Mutating a nanobody against a Sphingomonas head-tail adaptor

The target was the head-tail adaptor from Sphingomonas, or possibly one domain of it: MSGGLAGTLRERVTVLRQGAERDALGGAAGDWVEVARVWAAPRPERSVASKDGAVRGALRWTVALRPCPVAVGDRLARGDGLLAVTAVERDPATPDRILVHAEEVA

The starting nanobody, numbered sequentially along its chain, was: QVQLQESGGGLVQAGGSLRLSCAASERTLSSHVVGWFRQGPGKEREFAAAITAIDSYTYYADSVKGRFTISRDNDKNTVYLQMNSLKPDDTAVYYCAAREKYVGGDDYEPSDFDYWGQGTQVTVSS

All structures and binding outcomes here were predicted by a model, and none was measured in an experiment.

The first design made Ala53Lys in the binder's CDR2, and the predicted effect on binding was unfavorable. A small side chain became long and positively charged. The model could not place the binder reliably with either residue, so no contact explained the decline, and the starting sequence remained the best design so far.

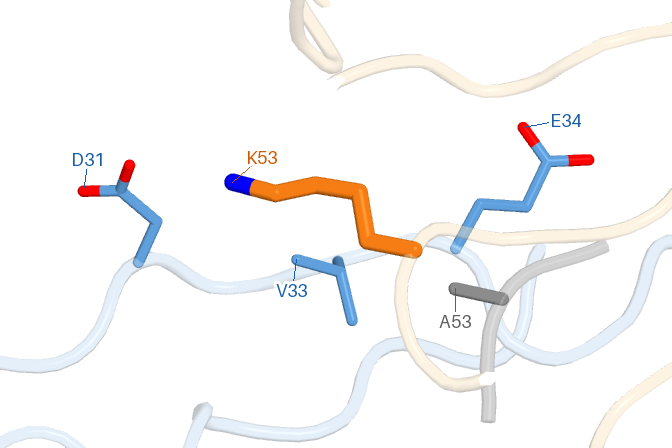
Ala53Lys with target Asp31, Val33 and Glu34; in close-ups the old side chain is gray, the new one orange and the target's residues blue. Only one of the repeated predictions is pictured each time, with dashes for its possible hydrogen bonds; the text goes by what most predictions agree on, which may be fewer bonds.

The next design combined Val33His in CDR1, Thr52Asn in CDR2 and Tyr102Phe in CDR3. Once these were made, the modelled interaction was undermined. The binder's placement stayed uncertain, and no single mutation could be blamed when all three came together. They were discarded.

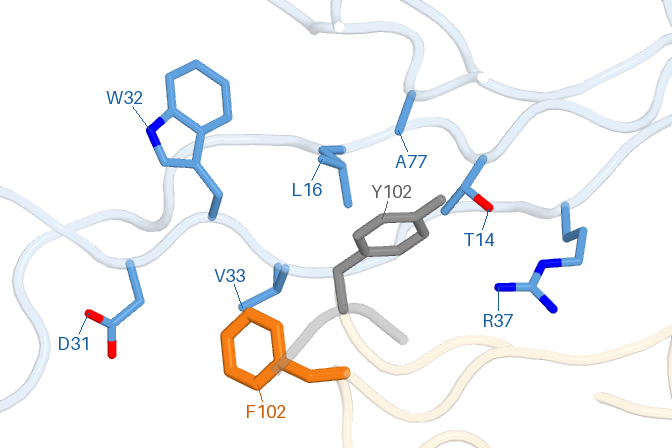
Tyr102Phe with target Thr14, Leu16, Asp31, Trp32, Val33, Arg37 and Ala77.

Following Glu100Phe in CDR3, the target was expected to be bound about as well as by the starting sequence. A pose did emerge, with the new ring lying against target Asp31 and Val33. Removing a negative charge near an aspartate was chemically reasonable, but it brought no clear gain, and Glu100 was retained.

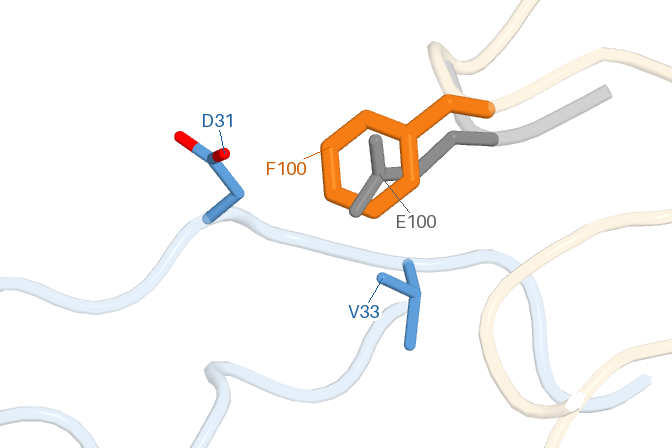
Glu100Phe with target Asp31 and Val33.

With Tyr102Val in the binder's CDR3, predicted binding went down. A large aromatic side chain gave way to a short, branched one. Neither version had a dependable pose from which to read a cause, and the tyrosine stayed.

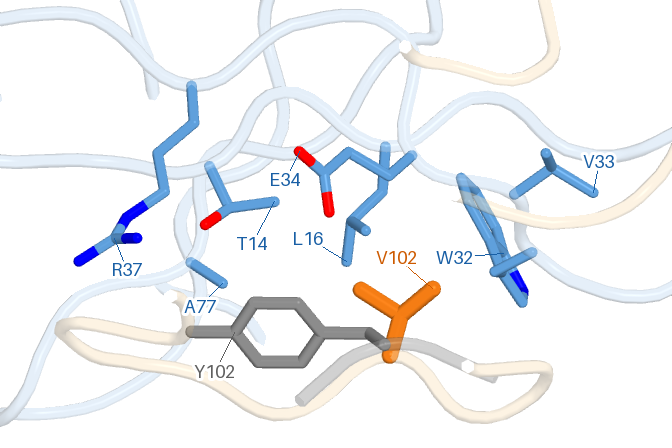
Tyr102Val with target Thr14, Leu16, Trp32, Val33, Glu34, Arg37 and Ala77.

Thr52Arg, applied to CDR2, yielded a looser binder in the prediction. Arginine added length and positive charge, but the docking was uncertain before and after, which left the reason open. The starting sequence was still the best design so far.

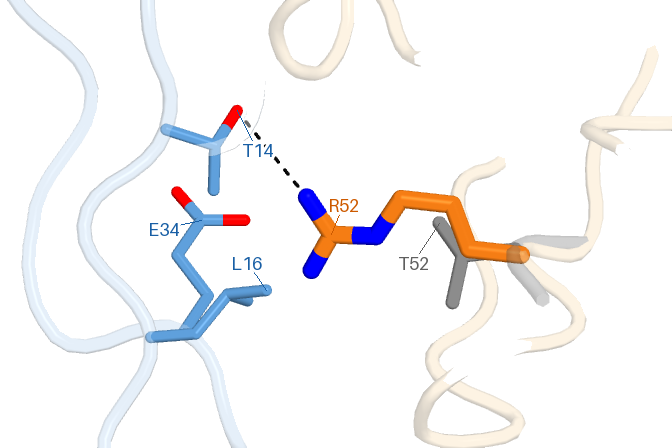
Thr52Arg, with the old binder laid onto the new pose, beside target Thr14, Leu16 and Glu34.

For Tyr59Gln in CDR2, the computed binding outlook was positive. The previously unsettled binder now took a defined position. Gln59 hydrogen-bonded to target Arg12 and to the backbone of target Arg37, while also resting against Arg37. A flexible amide can both donate and accept hydrogen bonds, which probably suited this polar patch better than a rigid ring. This became the best design so far.

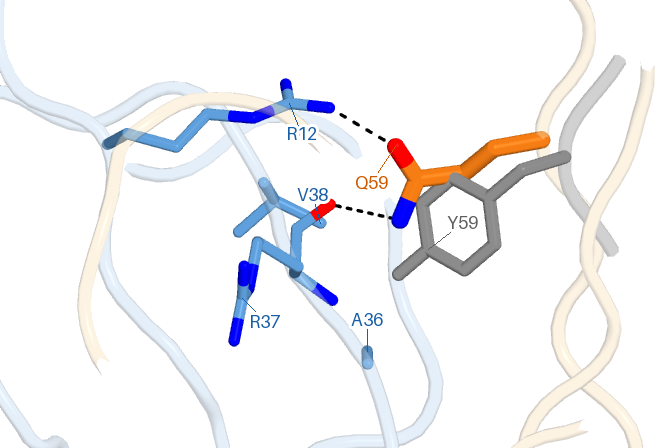
Tyr59Gln with target Arg12, Ala36, Arg37 and Val38.

Thr52Tyr came next, and its predicted effect on binding was favorable. The threonine had touched target Glu34 and Val35 and hydrogen-bonded to the Val35 backbone. Tyrosine gave up that bond but lay along the target strand from Glu34 through Val35 and Ala36 to Arg37.

Other contacts shifted too. Binder Tyr102 came against target Glu34, and the backbone of binder Val103 bonded to that same glutamate. Binder Gln59 lost its bond to target Arg12, while binder Tyr108 lost its bond to Glu34 and its packing on Arg37. The broader coverage of the strand apparently outweighed these losses, and Tyr52 was carried forward alongside Gln59.

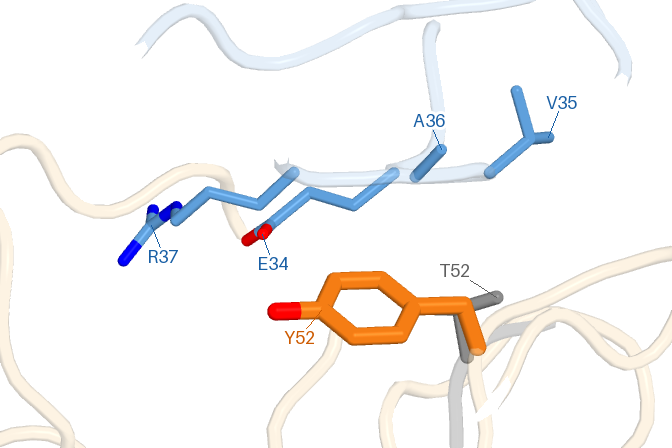
Thr52Tyr with target Glu34, Val35, Ala36 and Arg37.

Once Tyr102His was made in CDR3, the modelled interaction was severely undermined. Tyr102 had sat against target Thr14, Leu16, Glu34 and Ala77, whereas the histidine design could no longer be placed with confidence. Its smaller, more polar ring may have covered this partly hydrophobic patch poorly. The mutation was dropped.

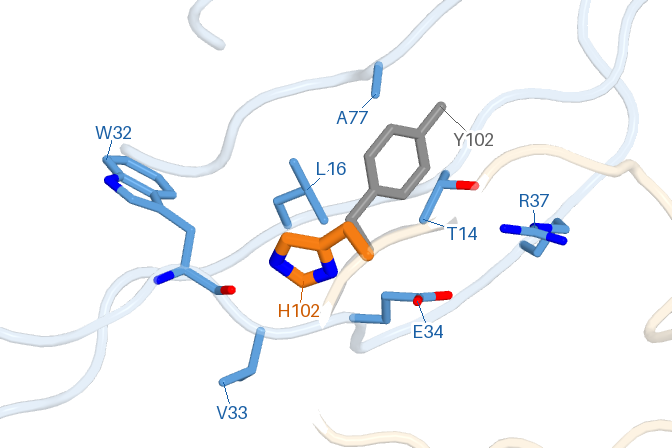
Tyr102His, laid onto the earlier design's pose, with target Thr14, Leu16, Trp32, Val33, Glu34, Arg37 and Ala77.

Following Tyr102Leu, the target was expected to be bound far worse than by the best design so far. The pose again became unreliable. Leucine is hydrophobic but lacks the reach and flat face of tyrosine, so hydrophobicity alone seemed insufficient for the patch around target Leu16. Tyr102 was kept.

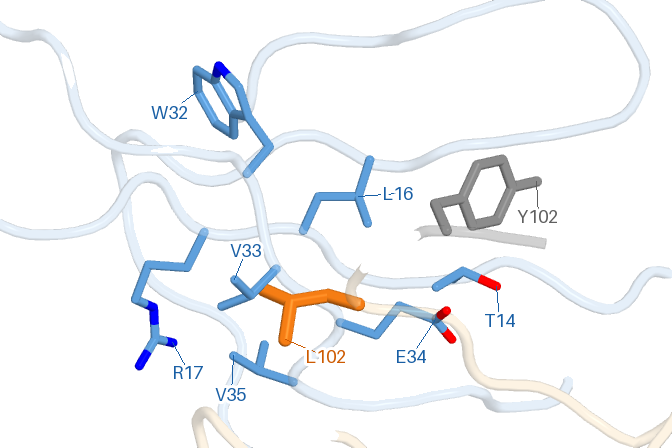
Tyr102Leu, laid onto the earlier design's pose, with target Thr14, Leu16, Arg17, Trp32, Val33, Glu34 and Val35.

With Tyr57His in the binder's CDR2, predicted binding fell below that of the best design so far. Tyrosine had spanned target Ala36 and Val38 on the strand and Cys68 and Pro69 in a loop. Histidine reached only Ala36 and Pro69, and the backbone bond from binder Val103 to target Glu34 also disappeared. The larger ring probably filled this nonpolar site better, and it was retained.

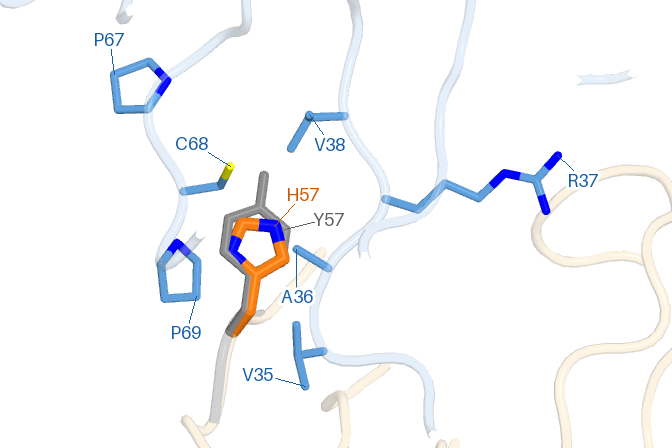
Tyr57His with target Val35, Ala36, Arg37, Val38, Pro67, Cys68 and Pro69.

Tyr102Val, now applied to the design carrying Tyr52 and Gln59, yielded a much looser predicted binder. This time there was a defined pose to lose, and it was lost. Valine was presumably too short to bridge target Thr14, Leu16, Glu34 and Ala77. Together with histidine and leucine, it suggested that the position needed a large aromatic side chain, and tyrosine stayed.

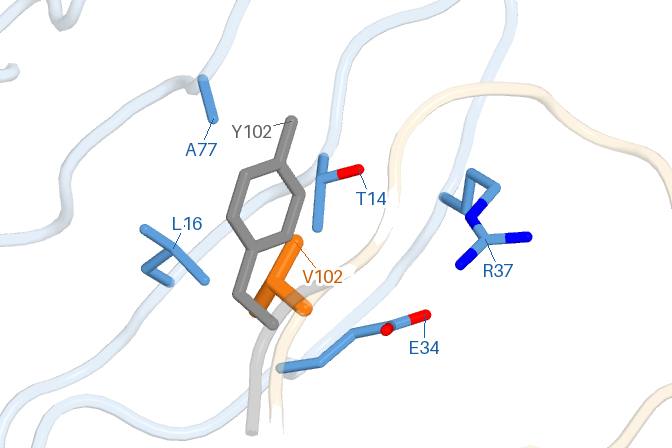
Tyr102Val with target Thr14, Leu16, Glu34, Arg37 and Ala77.

For Tyr108Glu in CDR3, the computed binding outlook was positive. The tyrosine had only grazed target Arg12 and Arg37. Glutamate formed a salt bridge with Arg37, and binder Gln59 regained its hydrogen bond to Arg12. A negative charge beside these arginines was likely more useful than a loosely engaged ring. Glu108 joined Tyr52 and Gln59 in the best design so far.

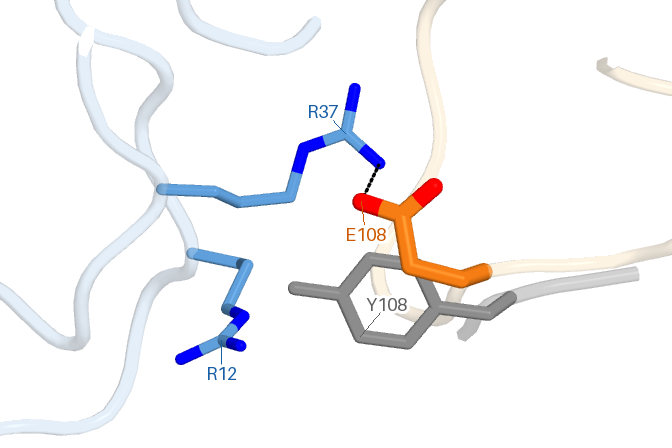
Tyr108Glu with target Arg12 and Arg37.

At the neighboring position, Asp107Tyr had a strongly unfavorable predicted effect. The aspartate had made only glancing contact with target Arg37, yet replacing it left no trustworthy pose. Direct contacts did not explain so large a change. The aspartate may have shaped CDR3 or supplied helpful negative charge nearby, and it was kept.

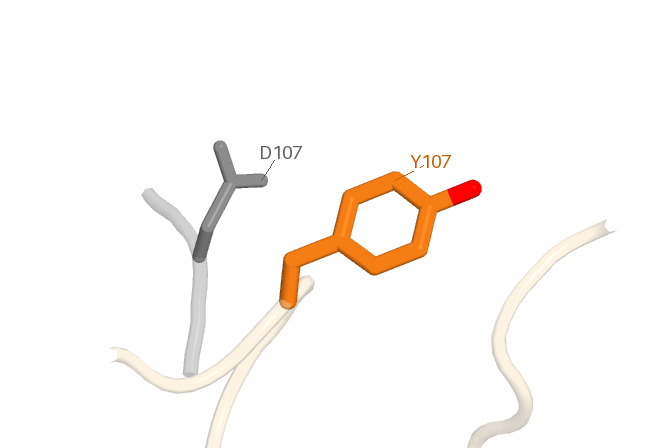
Asp107Tyr, laid onto the earlier design's pose, with no target residue close enough to be drawn.

Once Glu108Asp was made, the modelled interaction was greatly weakened. Glutamate had paired with target Arg37, but with aspartate the binder had no settled position. The charge was unchanged and the side chain just one methylene shorter, which suggested that the salt bridge depended on reach as well as charge. Glu108 remained.

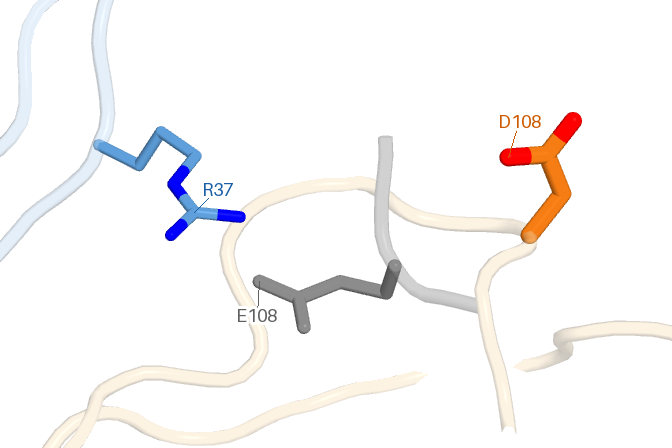
Glu108Asp, laid onto the earlier design's pose, with target Arg37.

Following Val103Tyr in CDR3, the target was expected to be bound far worse than by the best design so far. Val103 had used its backbone to hydrogen-bond to target Glu34 and Arg37, and the tyrosine design could not be docked reliably. A bulky ring may have kept that stretch of backbone from approaching the target. The mutation was not adopted.

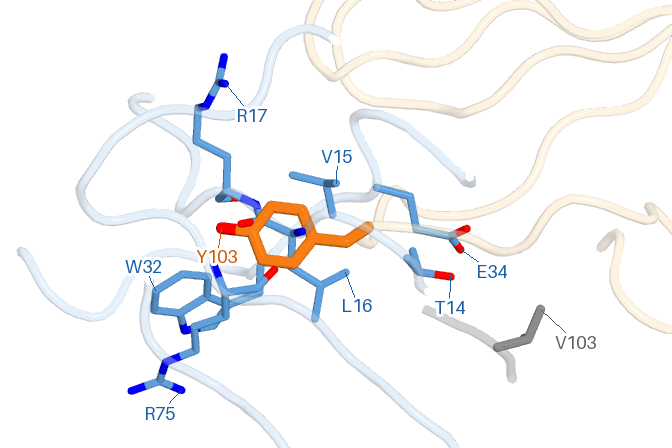
Val103Tyr, laid onto the earlier design's pose, with target Thr14, Val15, Leu16, Arg17, Trp32, Glu34 and Arg75.

With Ser31Thr and Val33Thr in the binder's CDR1 and Asp55Glu in its CDR2, predicted binding went up. Binder position 31 just brushed target Val33 both before and after. At binder position 33, valine had rested against target Glu34, and the similarly shaped threonine offered a hydroxyl that hydrogen-bonded to it. Binder Glu55 kept the aspartate's salt bridge with target Arg17 and its contact with Pro69, and now also packed along Arg17.

The new bond and the extra packing were both plausible contributors, but no design separated them. All three mutations entered the best design so far.

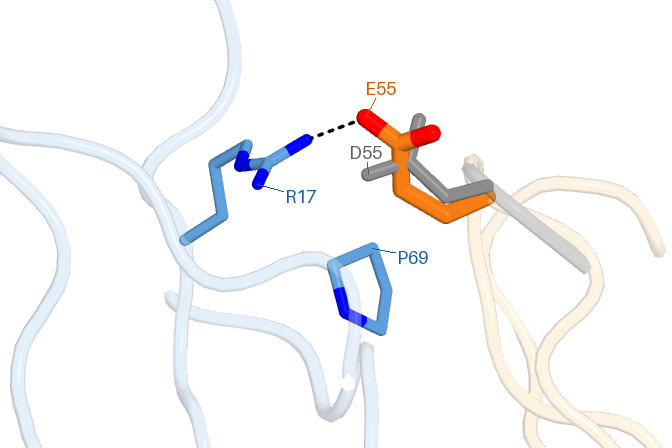
Asp55Glu with target Arg17 and Pro69.

Val103Ala yielded a predicted binder about equivalent to the best design so far. In that design the Val103 backbone bonded to target Glu34, while the alanine backbone bonded to both Glu34 and Arg37. The position therefore seemed to work through its main chain, accepting a smaller side chain though not the bulk of tyrosine. With no clear gain, valine stayed.

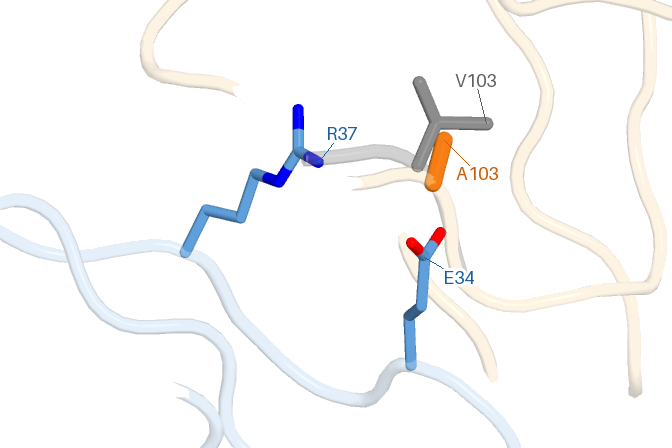
Val103Ala with target Glu34 and Arg37.

For Tyr52Leu in CDR2, the computed binding outlook was strongly negative. Tyrosine had covered the target strand from Glu34 to Arg37, and with leucine the pose was no longer dependable. Leucine probably could not reproduce the ring's long, flat contact. Since arginine had also fared poorly here in the starting sequence, length alone seemed an unlikely explanation. Tyr52 was retained.

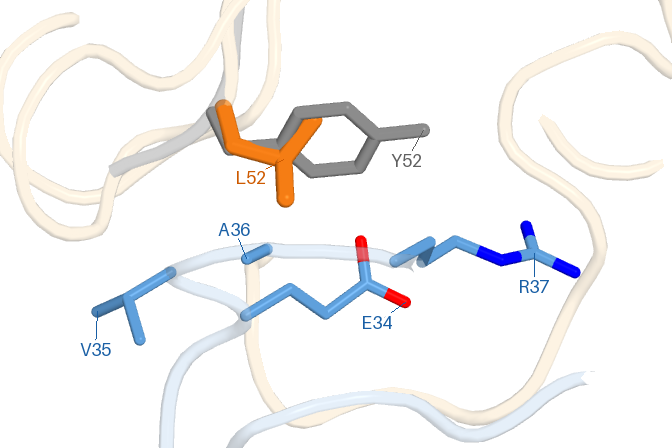
Tyr52Leu, laid onto the earlier design's pose, with target Glu34, Val35, Ala36 and Arg37.

The best design overall carried Ser31Thr, Val33Thr, Thr52Tyr, Asp55Glu, Tyr59Gln and Tyr108Glu. It was predicted to bind far better than the starting nanobody, with a confidently modelled interface. Its sequence was: QVQLQESGGGLVQAGGSLRLSCAASERTLSTHTVGWFRQGPGKEREFAAAIYAIESYTQYADSVKGRFTISRDNDKNTVYLQMNSLKPDDTAVYYCAAREKYVGGDDEEPSDFDYWGQGTQVTVSS

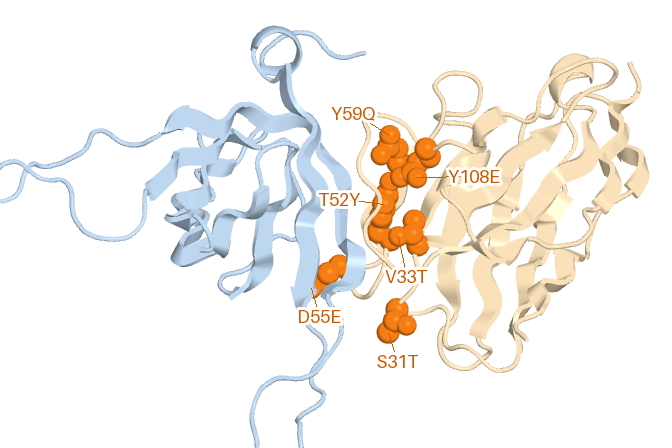
The whole final complex, with the target pale blue, the binder pale orange and the side chains that differ from the start as orange spheres.

Taken together, the predictions favored a binder that covered the target strand from Val33 to Val38 and its neighboring patches with large aromatic side chains. Binder Tyr52 lay along the strand, Tyr57 bridged it to target Cys68 and Pro69, and Tyr102 covered the patch around target Leu16. Binder Ala53 and Ile54 added packing near target Val33, and Ala53 made a backbone-to-backbone hydrogen bond with target Glu34.

Around that packing, the predictions favored polar partners for the target's charged residues. Target Glu34 received a hydrogen bond from binder Thr33 and a salt bridge from binder Arg99. Target Arg17 and Arg37 paired with binder Glu55 and Glu108, and target Arg12 with the amide of binder Gln59. The CDR3 backbone also took part, with Val103, Gly105 and Asp106 bonding to target Glu34, Arg37 and Arg12, respectively. Like charges remained close between binder Arg99 and target Arg37, and between binder Glu100 and target Asp31, though replacing Glu100 with phenylalanine had not helped the starting sequence.

The predictions argued against swapping the binder's tyrosines at 52, 57 or 102 for smaller residues, shortening Glu108, adding bulk at 103, or replacing Asp107 with tyrosine. They favored broad rings on the packing sites, acidic side chains long enough to reach the arginines, and a small side chain at 103, where the backbone made the contact.